# Fitting a nanobody to a DUF3060 strand surface

How does a binder cover a greasy patch when polar groups lie all around it? That was the problem posed by our target, a DUF3060 domain-containing protein from Mycobacteriaceae. The site was built mostly of strands, with isoleucine and phenylalanine set among threonines, amides and arginines. Burying oily side chains usually pays, but a polar group stripped of water needs a new partner.

The target sequence: MVTAPAAHAIYGDTHIVGQGIRQTVDCNDATLYVLGSQNIINVVGSCWAITVQGSSNTIIADTVVNDITVYGIDQTVFFHNGEPALIDRGRELGMANRLQRVPA

The starting nanobody: QVQLQESGGGLVQAGGSLRLSCAASGITSSRYIMAWYRQTPGKQRERIAIIITENVTNYVDSVKGRFTISRDDAKNTMYLQMNSLIPEDTAVYYCNLVILGKSDVDDFWGRGTQVTVSS

Structure prediction before any mutation:
């Protein structure tokens, strides 16, 4: 068993649950979870990971370290920095999602 | 004060095309995203297209291949090119603009424009 998660647990994980939420959050090196529909979340600072479930959510992030994982359909995750694993569980079910690094 | 004005709606026959525009005024930030929503009576407003940058867009399946979202940042204007229209596209179309602030998000909506597709 190998673990290096102690640093990202310092501030606890952030959970956004709902529909149509428009919010800026700082991950503080932890994990952001978004569950719902049609949310637009602006993420500042550094995240260990981002996990998105539901439909038509849009996440605009700065730095992501470990992974970006999406479930569901029509999700958009845009990030500027980091080398996260991009895990699209919706694509395995034929659902369209978009995970993309873009310039700052 | 940010204001959004939609235009380009109207009555069109099935198979036809329309181009919607959303002009934004009063914007003082360069970091904003825009989207088109639509609403039919008795249903919740649904997002059909979103544009984050000129190269980063997304669409719901029901409009993919028929609708194209674009933006002209010099004019602070977003467009929706709607082709191959079907009666199911009949709705009020709303422009949404979201300013991504360092600690908050400011959300703005237009008044809507009616699109009616007749068979």
């Amino acid at each position: 068993m190998v673990t290096a998660p102690a640093a990202h647990a310092i501030y606890g994980d952030t959970h956004i649950v709902g529909q149509g939420i428009r919010q800026t959050v700082d991950c503080n090196d932890a994990t952001l979870y978004v569950l719902g529909s049609q949310n637009i979340i602006n993420v500042v600072g550094s995240c260990w990971a981002i996990t998105v479930q539901g439909s038509s959510n849009t996440i605009i992030a700065d730095t992501v370290v470990n992974d970006i994982t999406v479930y569901g359909i029509d999700q958009t995750v845009f990030f500027h920095n980091g080398e996260p694993a991009l895990i699209d569980r919706g694509r395995e079910l034929g659902m369209a999602n978009r995970l993309q690094r873009v310039p700052a | 004060q940010v204001q959004l004005q939609e235009s380009g709606g109207g009555l069109v026959q099935a198979g036809g095309s329309l181009r919607l525009s959303c002009a934004a005024s009063g914007i003082t930030s360069s970091r904003y995203i825009m989207a088109w929503y639509r609403q039919t009576p008795g249903k919740q407003r649904e997002r059909i297209a979103i544009i984050i940058t000129e190269n980063v867009t997304n669409y719901v399946d029901s409009v993919k291949g028929r609708f194209t979202i674009s933006r002209d940042d010099a004019k602070n204007t977003m467009y929706l090119q709607m082709n191959s229209l079907i009666p199911e596209d009949t709705a009020v179309y709303y422009c949404n603009l979201v300013i991504l602030g360092k600690s908050d998000v400011d959300d703005f909506w237009g008044r809507g424009t009616q699109v009616t597709v007749s068979s």

Nothing was measured at the bench; every structure and outcome was computed. Numbering runs sequentially along each chain rather than by an antibody scheme, and residues belong to the nanobody unless marked as the target's.

## N58L

We began in CDR2, where N58 hydrogen-bonded to target T76 and the backbone of target D74. Leucine there was predicted to bind better and became the current lead.

The pose shifted. L58 packed against target F78 and R98, V56 reached target P103, and Y59 gained a backbone hydrogen bond to target R98, while Y37 lost its bond to target R22. An aromatic ring and an arginine's hydrocarbon stem probably made good company for leucine.

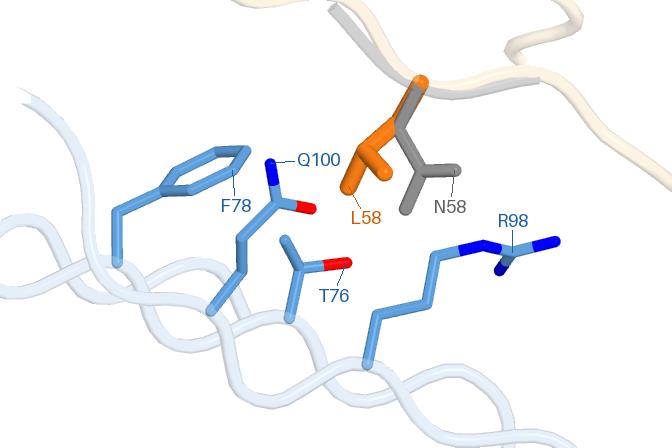
N58L near target T76, F78, R98 and Q100, with the old binder laid onto the new pose, the old side chain gray, the new orange and target residues blue. The close-ups each come from a single predicted structure, whose polar contacts are dashed; the discussion ignores those that don't recur across predictions.

## S103H

S103, in CDR3, only grazed target T24. Histidine made no appreciable difference to the calculation, so the lead stayed. It too only brushed that threonine, suggesting a position with little to do.

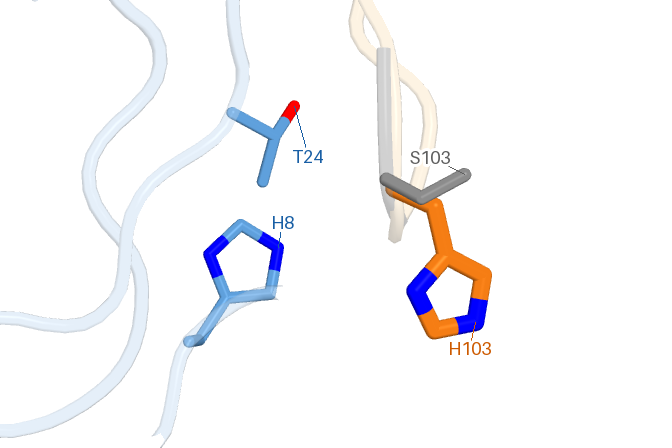
S103H beside target H8 and T24.

## Y59T/L100Y/G101S/D107N

Four swaps came together. Y59 bonded through its backbone to target R98. In CDR3, L100 lay against target N42 and I60, G101's backbone hydrogen-bonded to target T24 and N42, and D107 formed a salt bridge with target R22.

The combination was predicted to bind far worse and was dropped. No reliable pose emerged, and no single swap could be blamed.

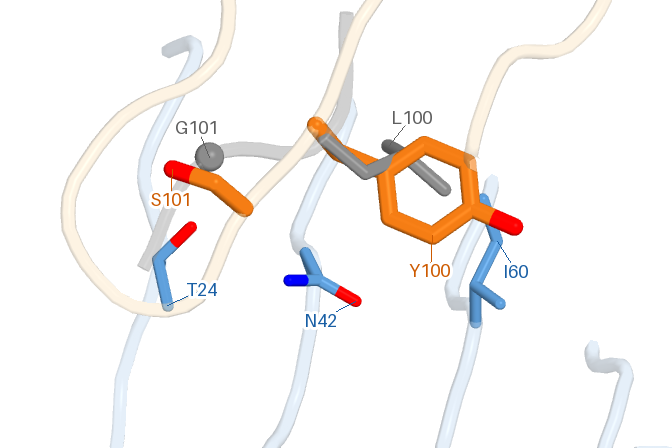
L100Y and G101S with target T24, N42 and I60.

## R31K/D107N

This round paired a swap at CDR1's R31, which hydrogen-bonded to target N42, with neutralizing D107, the partner of target R22. The calculation strongly disfavored it, and the lead held. The nanobody could not be placed with confidence; disturbing both polar links may have been too much.

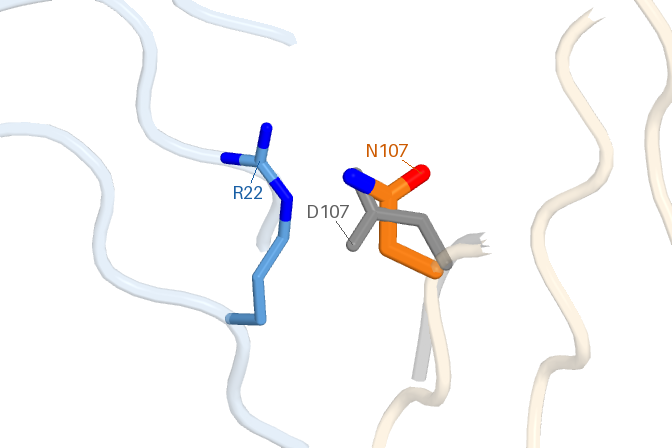
D107N beside target R22.

## Y59F/D104S

Both old residues bonded through their backbones, Y59 to target R98 and CDR3's D104 to target T24. The variant scored level with the lead and was not kept. F59 had no steady contact, whereas S104 preserved the bond, which evidently did not need a carboxylate.

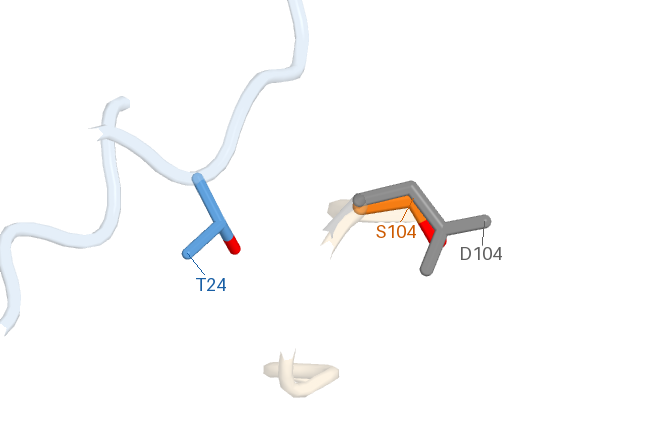
D104S beside target T24.

## E54K

E54, in CDR2, had no lasting contact with the target. Reversing its charge left predicted binding essentially unchanged, and the lead stood. K54 found no partner either, and a new salt bridge between D61 and target R98 brought no evident benefit.

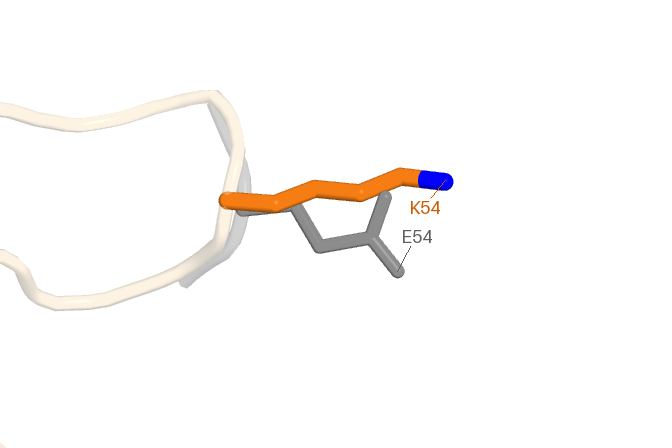
E54K, with no target residue close enough to draw.

## I52L/E54K/K102R/S103H

Here CDR2's I52 rested on target F78, E54 was unengaged, and CDR3's K102 and S103 skimmed target T24. Together the swaps were predicted to strengthen binding, and all four entered the lead.

L52 still rested on target F78, the others remained peripheral, and Y59 lost its backbone bond. These contacts did not explain the gain. E54K and S103H had been neutral alone, hinting at the other swaps or the combination.

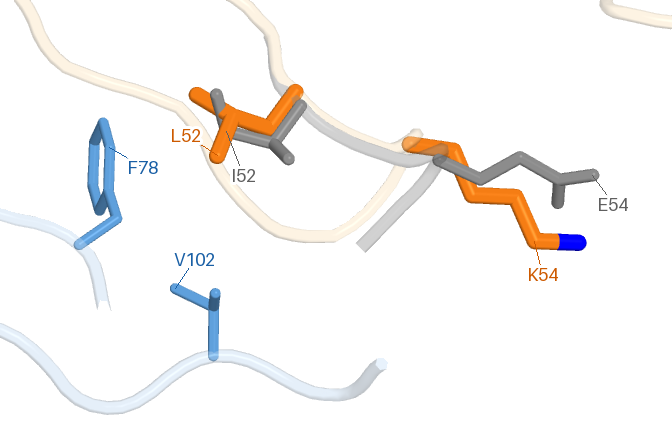
I52L and E54K with target F78 and V102.

## R31K/L52P

R31 still hydrogen-bonded to target N42, and L52 sat against target F78. This pair scored above the current lead and replaced it.

K31 made no steady contact, so the arginine's bond was dispensable here. P52 stayed on target F78, while I33 gained packing on target I60 and V105 on target N42. Proline may have stiffened CDR2 in a useful shape, though it was never tested alone.

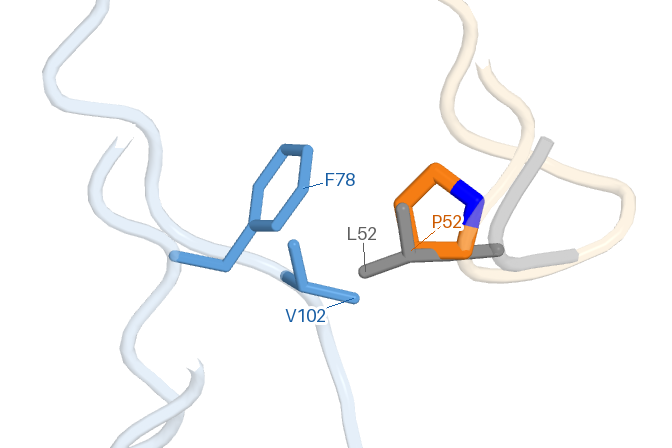
L52P with target F78 and V102.

## V56I/Y59R/G101I/V105F

In CDR2, V56 touched target V102 and Y59 brushed target R98. In CDR3, G101 bonded to target T24 and N42, and V105 nestled against target R22, Q23 and N42.

The set was predicted to weaken binding severely and was discarded. No trustworthy pose remained. Added bulk may have crowded CDR3 off the strands, but the swaps were not separated.

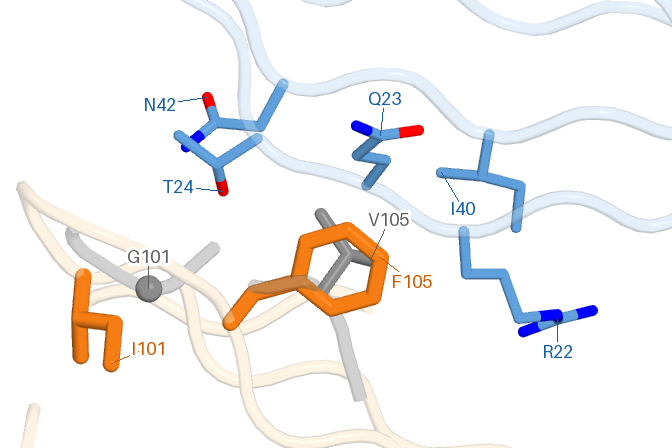
V105F and G101I with target R22, Q23, T24, I40 and N42.

## L58K

L58 had been packing on target F78 and R98. With lysine there, the design scored far below the lead and was set aside.

Yet the new contacts looked attractive: a salt bridge to target D74 and hydrogen bonds to target T76 and the backbone of target A96. Position 58 left target F78, however, as did I50, while I33 lost target I60 and R47 its bond to target T76. The polar gains probably could not repay the lost packing and the cost of dehydrating a charge.

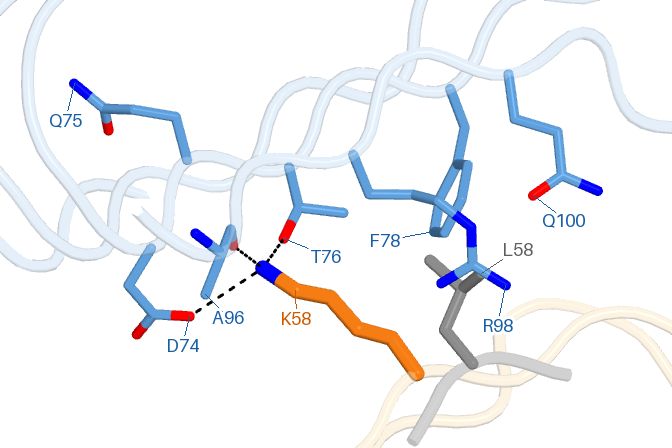
L58K among target D74, Q75, T76, F78, A96, R98 and Q100.

## G101S

G101 held target T24 and N42 through its backbone. Serine was predicted to bind about equally well, and glycine stayed. The backbone bonds survived, and V56 and L58 reached target Q100. There was apparently room for a small side chain at 101.

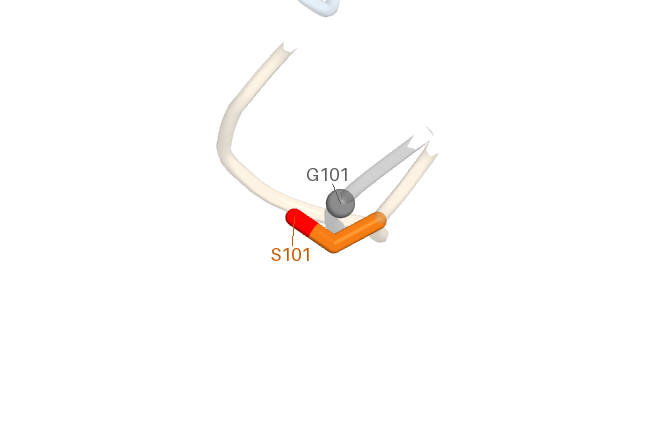
G101S, with no target residue drawn.

## V98L/D107N

CDR3's V98 leaned on target I40, and D107 paired with target R22. The calculation disfavored this double swap, so it went no further.

L98 still touched target I40. N107 kept its packing but lost the salt bridge, and V105 slipped off target Q23, although H103 gained a backbone bond to target T24. Either the larger leucine or the amide could have unsettled the loop.

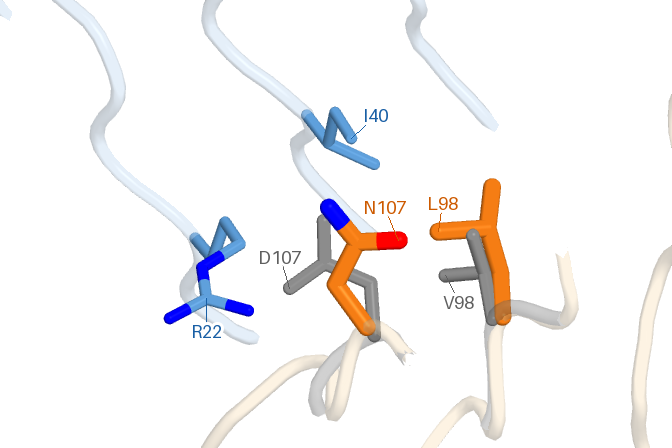
D107N and V98L with target R22 and I40.

## D107R

Next, D107, the salt-bridge partner of target R22, became an arginine itself. The prediction hardly moved, and aspartate was retained.

R107 brought like charges together but packed on target R22 and I40, while H103 took over from D104 in bonding to target T24. The added packing may have offset the repulsion. The salt bridge was thus replaceable, and its loss alone was an incomplete explanation for the D107N rounds.

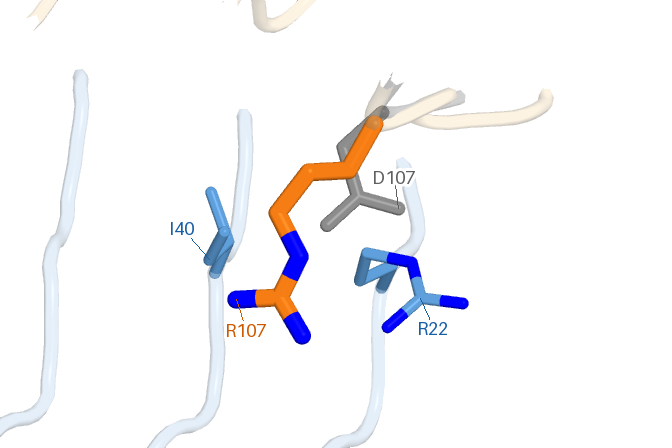
D107R with target R22 and I40.

## I33M/H103Q

CDR1's I33 packed on target I60, while H103 lay at the fringe of target T24. The pair scored on a par with the lead, which remained. M33 reached target F78 as well as I60, and Q103 stayed marginal. Methionine's flexibility may have cancelled the value of its reach.

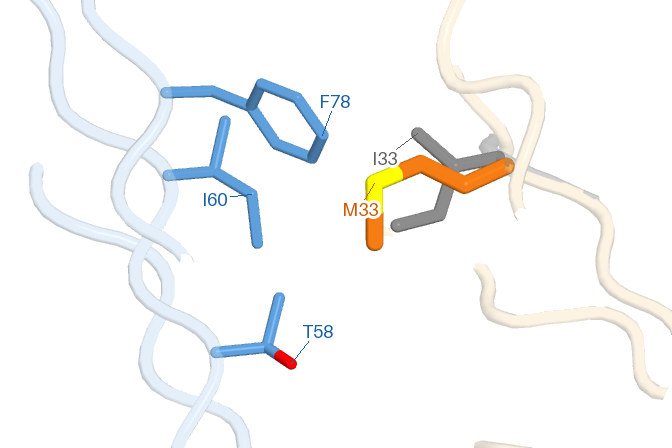
I33M with target T58, I60 and F78.

## V98T/L100Y

V98 covered target I40, and L100 covered target N42 and I60. This variant was predicted to bind worse and was not adopted.

Both new residues kept those neighbors, and some packing appeared elsewhere, so the contacts gave no clear cause. Each swap added a hydroxyl near a target isoleucine, perhaps an awkward setting for a polar group.

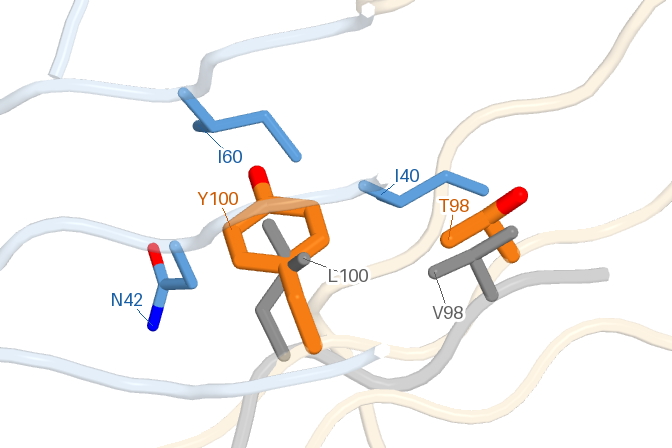
L100Y and V98T with target I40, N42 and I60.

## T53W/R102S

CDR2's T53 touched target V102, and R102 only skirted target T24. The swaps were heavily disfavored by the calculation, leaving the lead in place.

W53 spread across target H80, V102 and P103, while S102 stayed peripheral. Wider contact did not help. The indole may have fitted poorly, or the arginine may have mattered indirectly.

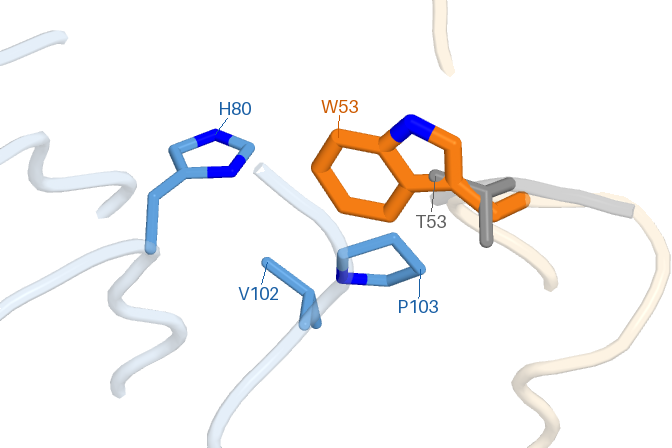
T53W with target H80, V102 and P103.

## V56S/G101R/D104Y/V105Q

V56 rested on target V102, G101 and D104 made backbone bonds to target T24, and V105 lay against target R22, Q23 and N42. Changing all four was predicted to weaken binding drastically, and none was kept.

The complex had no dependable pose. Polar replacements for the valines and bulk along CDR3 were both plausible causes.

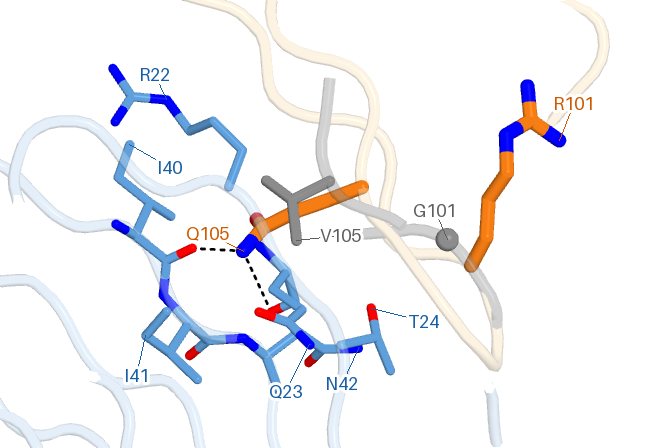
V105Q and G101R with target R22, Q23, T24, I40, I41 and N42.

## V105E

This round changed only V105, tucked against target R22, Q23 and N42. Glutamate scored far below the lead and was rejected.

A nearby arginine might have seemed inviting, but no convincing pose formed. Valine was probably using the hydrocarbon parts of these polar residues, in a space ill suited to a longer, charged group.

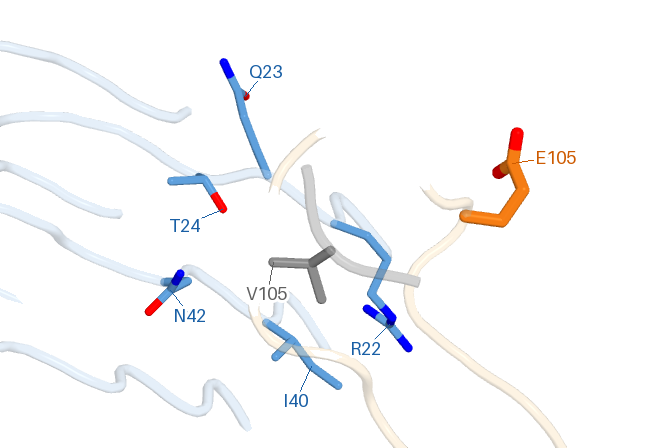
V105E laid onto the earlier design's pose, with target R22, Q23, T24, I40 and N42.

## L100H

L100 spanned target N42 and I60. Histidine was predicted to bind much worse, so leucine stayed.

The pose became uncertain, something the tyrosine in V98T/L100Y had not caused. A ring could therefore be accommodated, and histidine's greater polarity was the likelier problem.

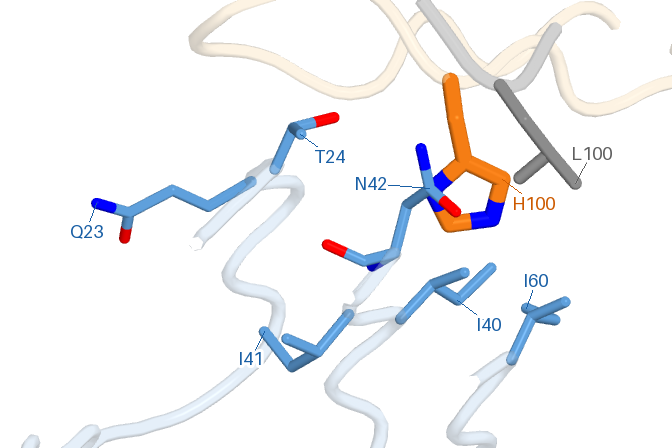
L100H laid onto the earlier design's pose, with target Q23, T24, I40, I41, N42 and I60.

## What this target wants

The best design came from the R31K/L52P round and carried R31K, I52P, E54K, N58L, K102R and S103H. It was predicted to bind far better than the start, with a confidently modelled interface.

Its sequence: QVQLQESGGGLVQAGGSLRLSCAASGITSSKYIMAWYRQTPGKQRERIAIIPTKNVTLYVDSVKGRFTISRDDAKNTMYLQMNSLIPEDTAVYYCNLVILGRHDVDDFWGRGTQVTVSS

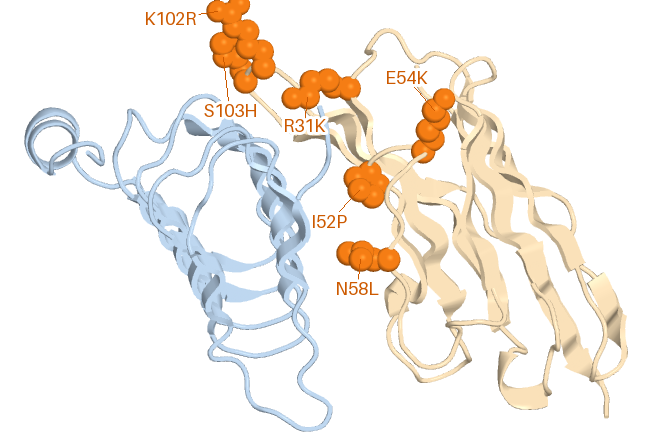
The final complex, with the target pale blue, the nanobody pale orange and side chains that differ from the start as orange spheres.

The predictions favored modest, nonpolar side chains across this site. I50, P52 and L58 gathered around target F78, with leucine preferred to asparagine or lysine at 58. I33 and L100 covered target I60, V98 covered target I40, and V105 fitted against target R22, Q23 and N42. At the edge, T53 and V56 met target V102.

Polar recognition came from the backbone of G101 and D104 at target T24 and N42, and from framework R47 at target T58 and T76. Serine was tolerated at 101 and 104. Position 107 accepted aspartate or arginine, while 54 and 103 were permissive.

The clearest things to avoid, by these calculations, were lysine at 58, glutamate at 105 and histidine at 100. Bulky residues at 53 or 101 and asparagine at 107 also deserved caution, though they appeared only in combinations. Above all, the predictions favored keeping the close nonpolar fit over trading it for a tempting charge pair.